# Redesigning a nanobody against pyridoxamine 5'-phosphate oxidase

Our target is pyridoxamine 5'-phosphate oxidase from Heliobacterium.

Target sequence: MKEAIEFLNAHKTGCFATVENGKPRVRPWAFMLEDGGKFWFCTANNKDVYRQLKENPHMEFTSWEVFTIFRISGEVKFSQDIEMKKKILEENPGLKSLYGANDPVFEIFYLEHGNISFAGKTYEF

Starting nanobody, numbered sequentially along the chain: QVQLVESGGALVQPGGSLRLSCAASGFTVSKVNMRWYRQAPGKEREWVAGMKPGTGYTSYEDSVKGRFTISRDDARNTVYLQMNSLKPEDTAVYYCNVMAKRMYWGQGTQVTVSS

In silico complex, binder last:
Amino acid sequence: MKEAIEFLNAHKTGCFATVENGKPRVRPWAFMLEDGGKFWFCTANNKDVYRQLKENPHMEFTSWEVFTIFRISGEVKFSQDIEMKKKILEENPGLKSLYGANDPVFEIFYLEHGNISFAGKTYEF
Amino acid sequence: QVQLVESGGALVQPGGSLRLSCAASGFTVSKVNMRWYRQAPGKEREWVAGMKPGTGYTSYEDSVKGRFTISRDDARNTVYLQMNSLKPEDTAVYYCNVMAKRMYWGQGTQVTVSS
């Protein structure tokens, strides 16, 4: 699992899948960071992703390089942790043009439990 | 048609005060998230302050908290940024922004804090 997380940190941009009324929805998205066994993402609360995850927390994120594929899935939880919002903005400075840590439209969410698929192996966490 | 027109930018001395205005048209300021951003020379544009629709709950970037105040005049459909205890690092172009179906931006107004 250490190698899978290293790959994810090197390939943060990919595709993010959600569920809407029993149907799949997918769009380009970015992974933010891993900290303390949690895999963090962000959104704005006026986006379809936010509404879709609030109605159904199941997601999958995938990223890849050539023939190597990373996938992570599970049920997300939203957080109001200001210190984590600040850490996400510090580690992803381009987001500061969109959000501030105290900005009420800025939402962060994480996976704490789920499945990772990488390099022919599956990990449950 | 959504329009945002900022005004009130000026040259001020450190410790001074300034009030910026954002005249809005094409929507009702009390029904949307109204926001102020700034862009200092050579830097990315940054969120400074915001006001939620309805109750008008306000929030601020940490470096301006206690010095800046966002407010709104619903009758004039106008949002303000009162800036007190201004510092040279507050020098920037200030932008009004609304987050609706998409982001809309004003033209910006220049604030320069210099002795």

None of these binders has been made or tested, and every structure and binding effect is a prediction.

## Round 1: Lys52Thr

Predicted binding for Lys52Thr seems stronger than for the starting design, our initial baseline. The binder's Lys52, in CDR2, rests against Pro104 in a target loop, and threonine keeps that contact.

So why the gain? The contacts alone don't tell us. Proline offers a small nonpolar surface, and a short, branched side chain may cover it more economically than a long, flexible, charged one. We carry Thr52 forward.

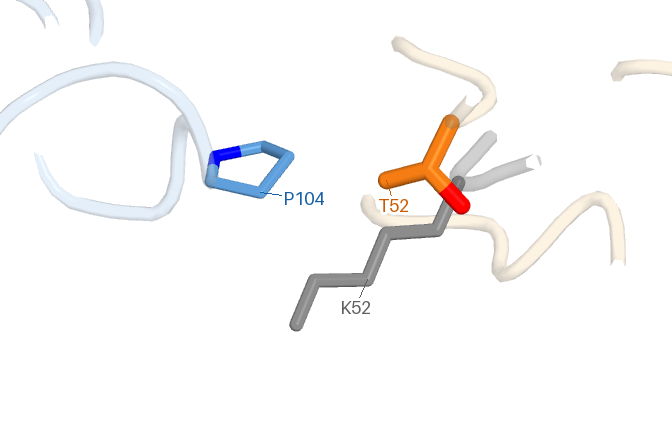
Lys52Thr beside target Pro104, with the old side chain in gray, the new one in orange and target residues in blue. Only one of the repeated predictions is pictured each time, with dashes for its possible hydrogen bonds; the description keeps to bonds found in a majority of the models.

## Round 2: Asn33Leu+Thr52Val+Ala100Asp

For Asn33Leu+Thr52Val+Ala100Asp, we compute weaker binding to the target. Yet each position keeps its partner. Leu33 in CDR1 still lies against target Val105, Val52 still meets target Pro104, and Asp100 in CDR3 retains the backbone hydrogen bond to target Asn46.

Leucine might fit less well than asparagine, or the new charge might be costly to bring into the interface. We can't separate the substitutions here, and the baseline stands.

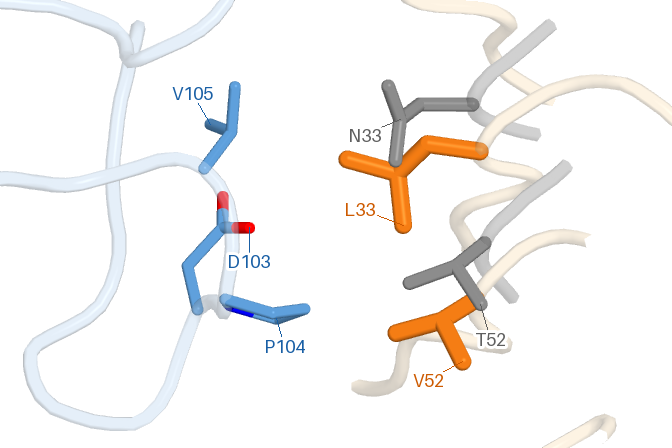
Asn33Leu and Thr52Val, with target Asp103, Pro104 and Val105.

## Round 3: Arg35Ser+Ala100Pro

If I have to sum up the prediction for Arg35Ser+Ala100Pro, it's much worse. In the baseline, the binder's Arg35, in CDR1, forms a salt bridge with target Asp103 and a hydrogen bond to the backbone of target Leu98. The binder's Ala100 bonds through its backbone to target Asn46.

The variant has no reliable bound arrangement, so we can only reason from chemistry. Serine lacks arginine's reach and charge, while proline restricts the backbone and has no amide hydrogen to donate. Either could be damaging, and we keep neither.

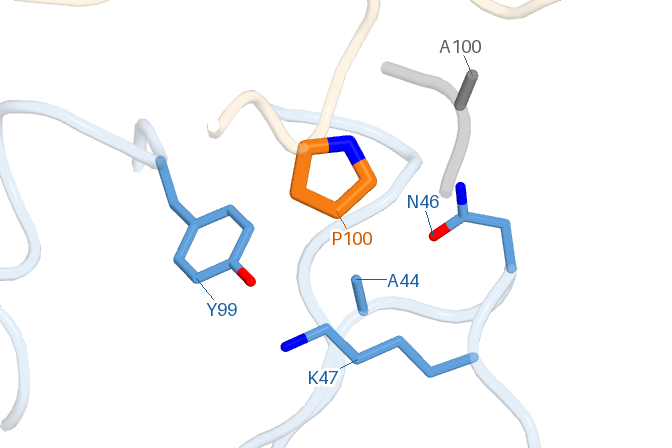
Ala100Pro laid onto the earlier design's pose, with target Ala44, Asn46, Lys47 and Tyr99.

## Round 4: Arg35Met

Set against the baseline, Arg35Met ranks far lower for predicted binding. Again the model can't place the binder with confidence, and this time a single substitution is responsible.

Methionine is long and flexible, but it can't pair with the charge of target Asp103 or donate a hydrogen bond to target Leu98. I infer that this position needs arginine's polar tip as well as its length. Arg35 stays.

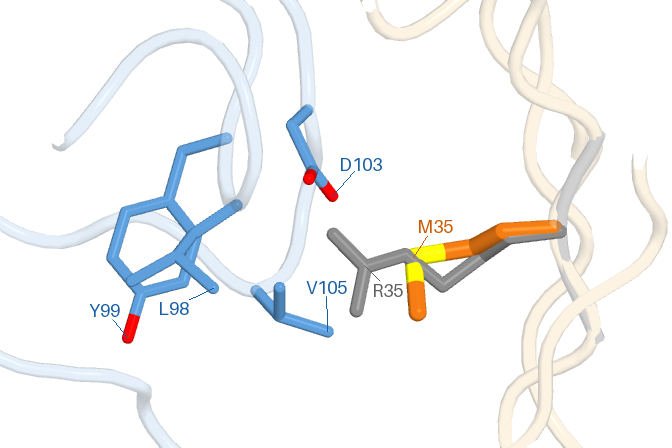
Arg35Met laid onto the earlier design's pose, with target Leu98, Tyr99, Asp103 and Val105.

## Round 5: Arg35Met+Thr52Ser+Met99Leu

My note on Arg35Met+Thr52Ser+Met99Leu reads: probably a much worse binder. In the baseline, Thr52 touches target Pro104, and Met99, in CDR3, touches target Asn46. We can't follow either contact into the variant, because its placement is too uncertain.

Arg35Met already causes this kind of loss by itself. The other two substitutions don't rescue it, but we learn little about their own merits. The baseline is unchanged.

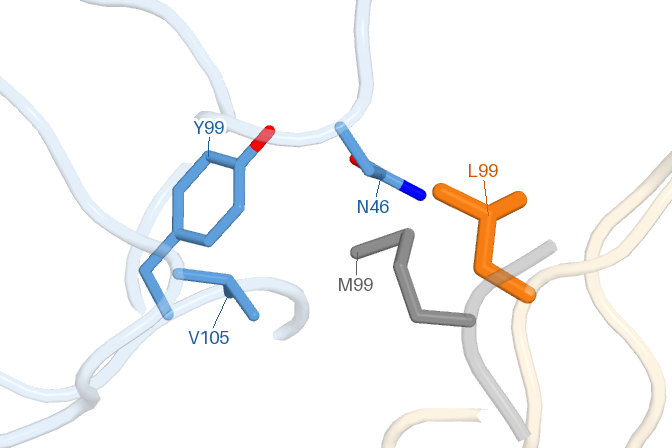
Met99Leu laid onto the earlier design's pose, with target Asn46, Tyr99 and Val105.

## Round 6: Tyr57Thr+Met99Leu

Modeling suggests that, with Tyr57Thr+Met99Leu, the binder gains affinity for the target. Position 57, in CDR2, has no lasting contact as either tyrosine or threonine. At the binder's position 99, leucine keeps methionine's contact with target Asn46 and adds target Val105. Further along CDR3, the binder's Met103 now settles against target Tyr99.

A branched hydrocarbon is a natural partner for valine, so better nonpolar packing is a plausible explanation. Still, the substitutions arrive together, and neither gets sole credit. Both enter the baseline.

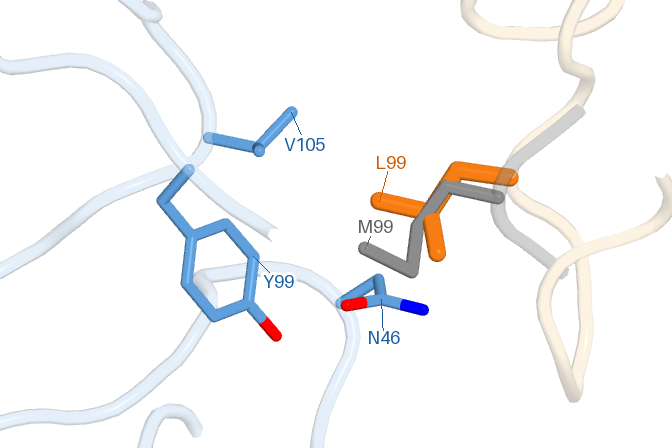
Met99Leu, with target Asn46, Tyr99 and Val105.

## Round 7: Lys31Arg+Lys101Arg

Predicted binding for Lys31Arg+Lys101Arg seems about level with the baseline. Neither lysine, 31 in CDR1 or 101 in CDR3, engages the target consistently. Afterward, Arg31 is still unengaged and Arg101 only grazes target Asn46.

We're exchanging one positive side chain for another at positions with little to hold, which probably explains the indifference. We leave the baseline as it is.

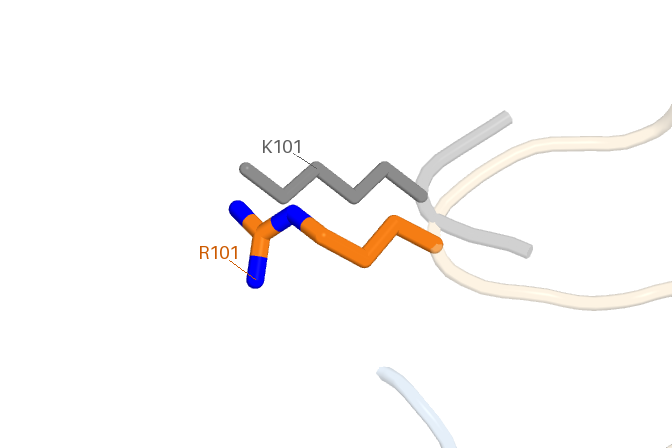
Lys101Arg, with no target residue close enough to be drawn.

## Round 8: Arg35Asp

For Arg35Asp, the calculation gives much weaker binding, and no dependable structure of the complex emerges. Think about what the binder's arginine faces: the carboxylate of target Asp103 and the backbone of target Leu98. Aspartate is too short to span them and brings a negative charge toward another negative charge. It likely removes an attraction and adds a repulsion, so we keep Arg35.

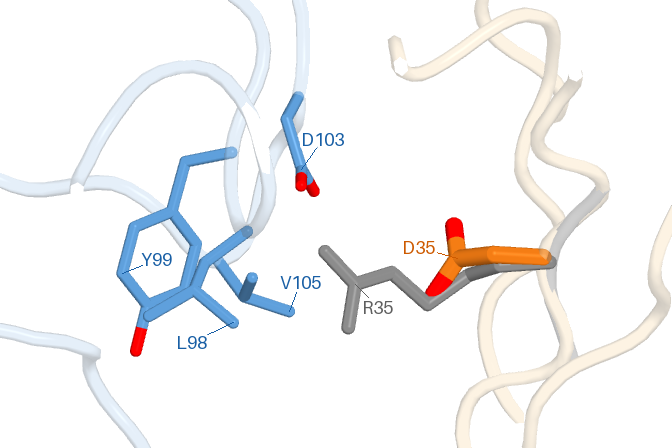
Arg35Asp laid onto the earlier design's pose, with target Leu98, Tyr99, Asp103 and Val105.

## Round 9: Met103Ile

My short verdict on Met103Ile is that it's predicted to be far worse. The binder's Met103 lies across target Leu98 and Tyr99. Isoleucine loses the tyrosine and only brushes the leucine. In the framework, Tyr37 picks up contact with target Ser97 and Trp47 gains a hydrogen bond to target Asp103, but these evidently don't compensate.

Both side chains are hydrophobic, so shape is the likely issue. Isoleucine branches near the backbone, whereas methionine can extend and bend toward its partners. Met103 remains.

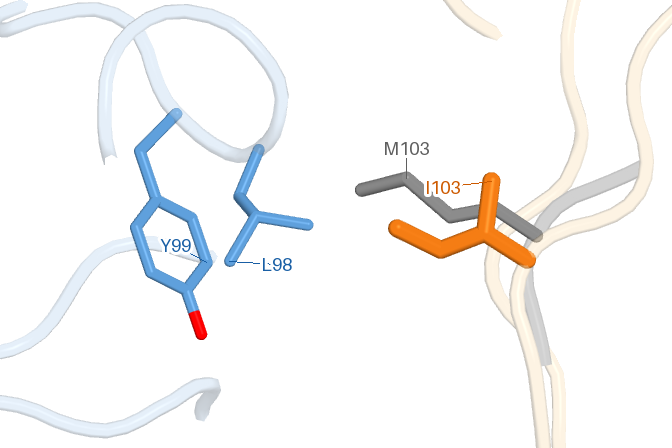
Met103Ile, with target Leu98 and Tyr99.

## Round 10: Arg35Lys+Leu99Thr+Ala100Val

Compared with the baseline, Arg35Lys+Leu99Thr+Ala100Val ranks far lower for predicted binding. Lysine preserves the salt bridge to target Asp103 but loses the hydrogen bond to target Leu98. In CDR3, Thr99 gives up target Val105 and scarcely reaches target Asn46, while Val100 no longer makes the backbone bond to that asparagine. The binder's Met103 also leaves target Tyr99.

With so many losses, we can't assign the blame. We can say that keeping the salt bridge isn't enough here, and we discard all three substitutions.

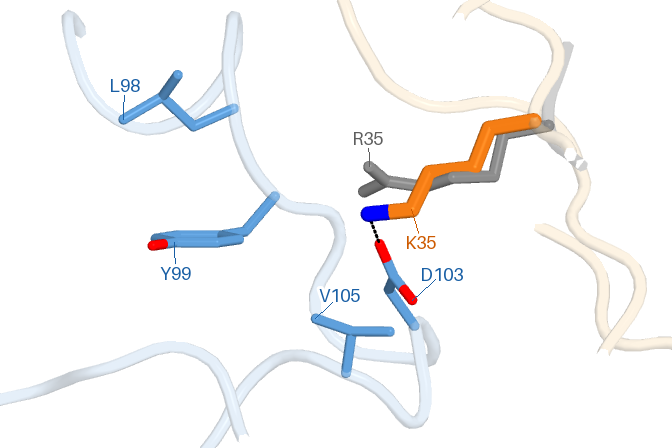
Arg35Lys, with target Leu98, Tyr99, Asp103 and Val105.

## Round 11: Asn33Phe+Ser59Arg

I'd label Asn33Phe+Ser59Arg as probably a worse binder. Locally, the contacts grow. Where Asn33 meets only target Val105, phenylalanine also reaches target Asn46 and Pro104. In CDR2, Ser59 by now only skims target Asn102 and Pro104, whereas arginine leans on the proline. The binder's Trp47 also gains a hydrogen bond to target Asp103.

But look at CDR3: Leu99 loses target Asn46, and Met103 loses target Tyr99. The added bulk may be displacing more useful packing. We stay with the baseline.

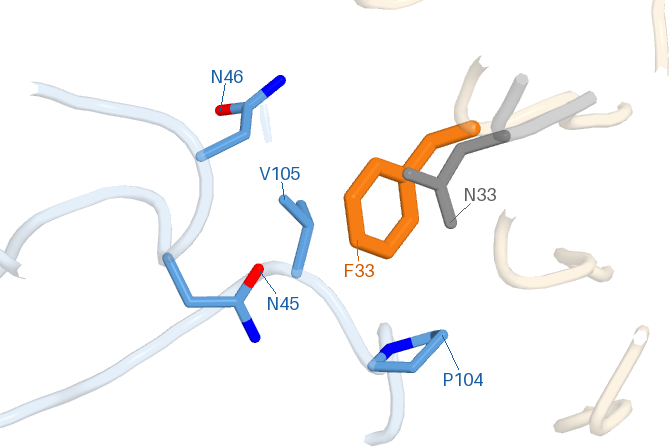
Asn33Phe, with target Asn45, Asn46, Pro104 and Val105.

## Round 12: Lys31Arg+Val32Ala+Thr52Val

With Lys31Arg+Val32Ala+Thr52Val, modeling suggests the binder gains affinity. CDR1 positions 31 and 32 have no persistent target contact before or after. Val52 sits on target Pro104 as threonine does, and the binder's Asn33 actually loses its contact with target Val105.

These contacts don't explain the improvement. Replacing threonine's hydroxyl with a methyl may suit the proline, or alanine may let CDR1 settle differently, but neither substitution is tested alone. Notice that Thr52Val also appears in the losing combination of round 2, so a group's outcome needn't describe each member. All three substitutions join the baseline.

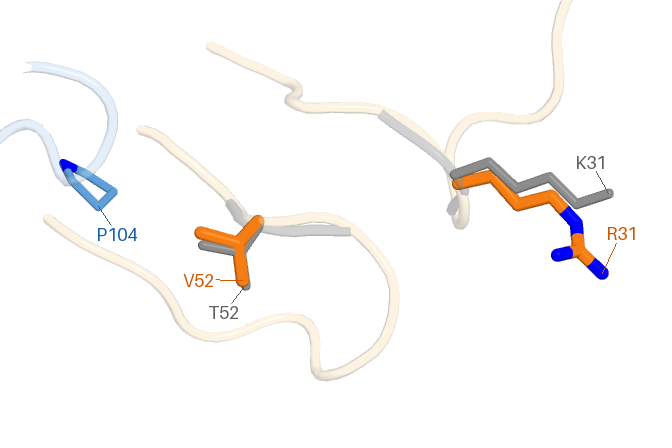
Thr52Val and Lys31Arg, with target Pro104.

## Round 13: Thr57Asp

Thr57Asp seems to leave predicted binding roughly where it is. Neither threonine nor aspartate at this CDR2 position holds on to the target. The new negative charge presumably stays in solvent, with no partner to attract or repel, and we retain Thr57.

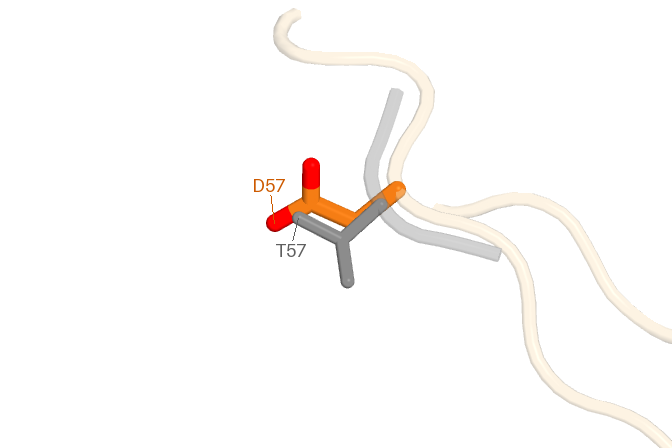
Thr57Asp, with no target residue near enough to be drawn.

## Round 14: Thr57Glu

For Thr57Glu, computed binding is essentially unaltered. Glutamate reaches farther than aspartate, yet it too finds no stable partner on the target. Together these rounds suggest that the binder's position 57 tolerates an acidic side chain without profiting from it. Thr57 stays.

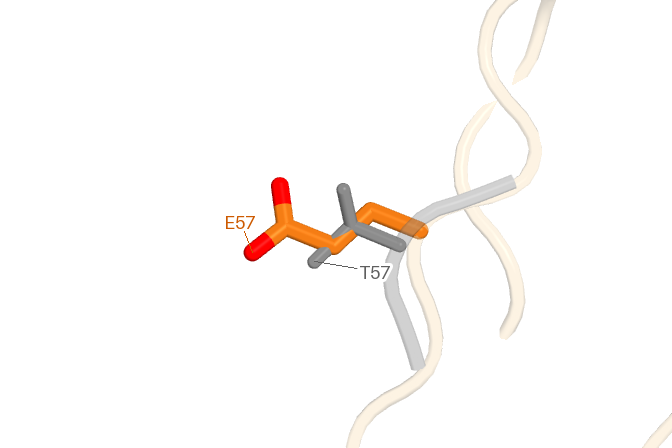
Thr57Glu, with no target residue close enough to show.

## Round 15: Val52Phe

In a word, the prediction for Val52Phe is worse. The binder's valine touches target Pro104, and phenylalanine touches both that proline and target Val105. So a wider contact doesn't guarantee a better fit.

The rigid ring may be too bulky for this spot. That reading agrees with round 1, where compact threonine is favored over long lysine. We keep Val52.

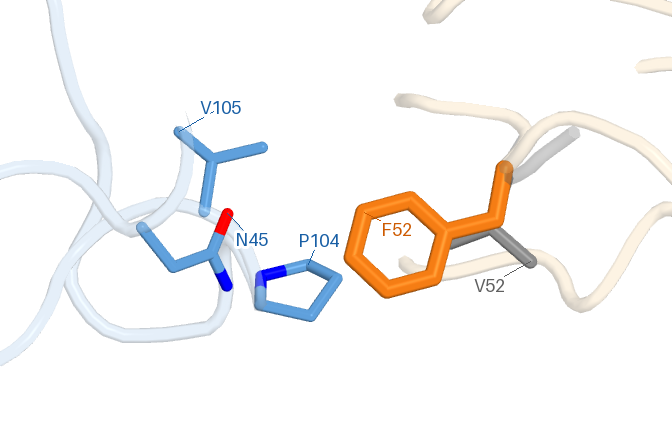
Val52Phe, with target Asn45, Pro104 and Val105.

## Round 16: Arg35Lys+Ser59Val

Next to the baseline, Arg35Lys+Ser59Val ranks much lower for predicted binding. Once more, lysine pairs with target Asp103 but misses the backbone of target Leu98, and the binder's Met103 loses target Tyr99. Val59 makes fuller contact with target Pro104 than serine does. In the framework, Arg45 gains a backbone-to-backbone hydrogen bond with target Ser97, and Trp47 bonds to target Asp103.

Those gains fall short. Lysine is never tested alone, but both variants containing it suggest that its single amino group can't replace arginine's broad guanidinium, which serves both partners at once. The baseline holds.

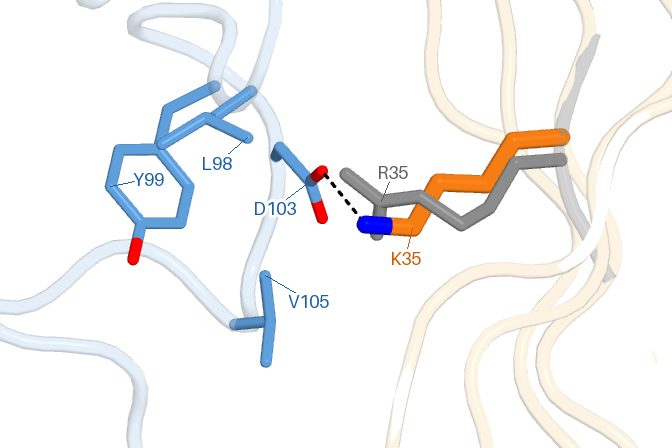
Arg35Lys, shown with target Leu98, Tyr99, Asp103 and Val105.

## Round 17: Arg35Glu+Leu99Ala

My note on Arg35Glu+Leu99Ala is: probably a far poorer binder. We get no trustworthy bound structure. Glutamate would put a negative charge where the binder's arginine pairs with target Asp103, and alanine would remove most of the side chain that lies against target Asn46 and Val105. Either may contribute, and neither is carried forward.

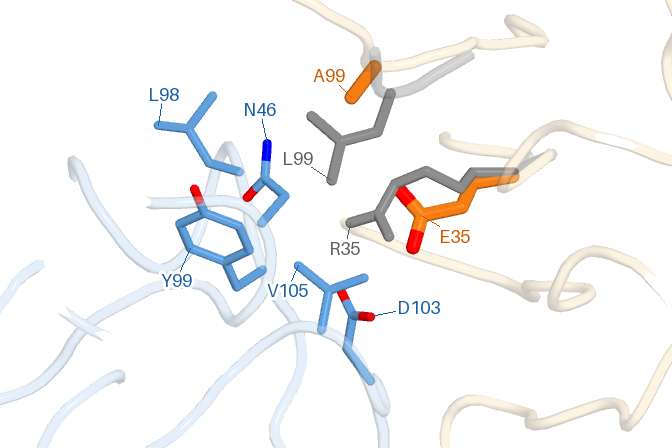
Arg35Glu+Leu99Ala laid onto the earlier design's pose, with target Asn46, Leu98, Tyr99, Asp103 and Val105.

## Lys31Arg+Val32Ala+Lys52Val+Tyr57Thr+Met99Leu

The best design overall is the one from round 12. It is predicted to bind far better than the starting nanobody, and its interface is modeled with confidence.

Final sequence: QVQLVESGGALVQPGGSLRLSCAASGFTVSRANMRWYRQAPGKEREWVAGMVPGTGTTSYEDSVKGRFTISRDDARNTVYLQMNSLKPEDTAVYYCNVLAKRMYWGQGTQVTVSS

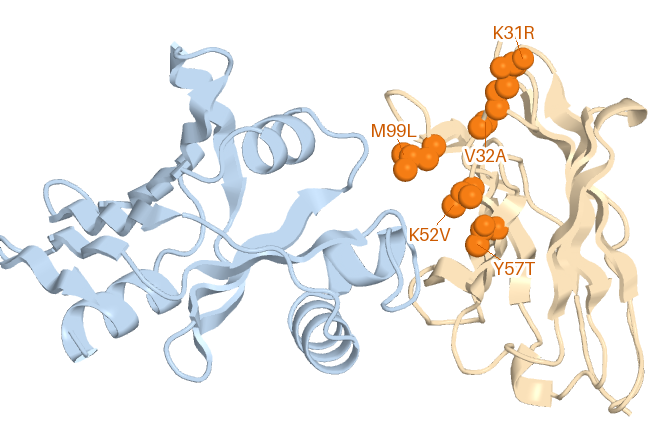
The whole final complex, with the target in pale blue, the binder in pale orange and the side chains that differ from the start as orange spheres.

## What this target wants

Above all, the predictions favor arginine at binder position 35, linking Asp103 in a target loop to the backbone of Leu98 in a target helix. Every variant that replaces it fares far worse, whether the newcomer is neutral, acidic or lysine.

Around that anchor, they favor well-fitted nonpolar side chains. The binder's Met103 supplies flexible reach to target Leu98 and Tyr99, and every variant seen to lose that tyrosine contact ranks lower. Compact Val52 covers target Pro104. Leu99 lies against target Asn46 and Val105, and Ala100 bonds through its backbone to the same asparagine, although neither of these positions is varied alone.

The framework also carries the modeled interface. Its Tyr37 packs against target Leu98 and hydrogen-bonds to that residue's backbone, while Trp47 covers target Gly100, Asn102 and Asp103. The binder's Tyr60 backbone and Asp62 both bond to target Asn102, and Asp62 forms a salt bridge with target Lys86. We never substitute these residues, so I'd preserve them on structural grounds.

The predictions argue against isoleucine at binder position 103, an aromatic ring at 52 and, less certainly, extra bulk at 33 and 59. Acidic residues at 57, or arginine for lysine at 31 and 101 together, make little difference. New contacts are no reason to keep a substitution if they come at the expense of the Arg35 anchor or the CDR3 packing.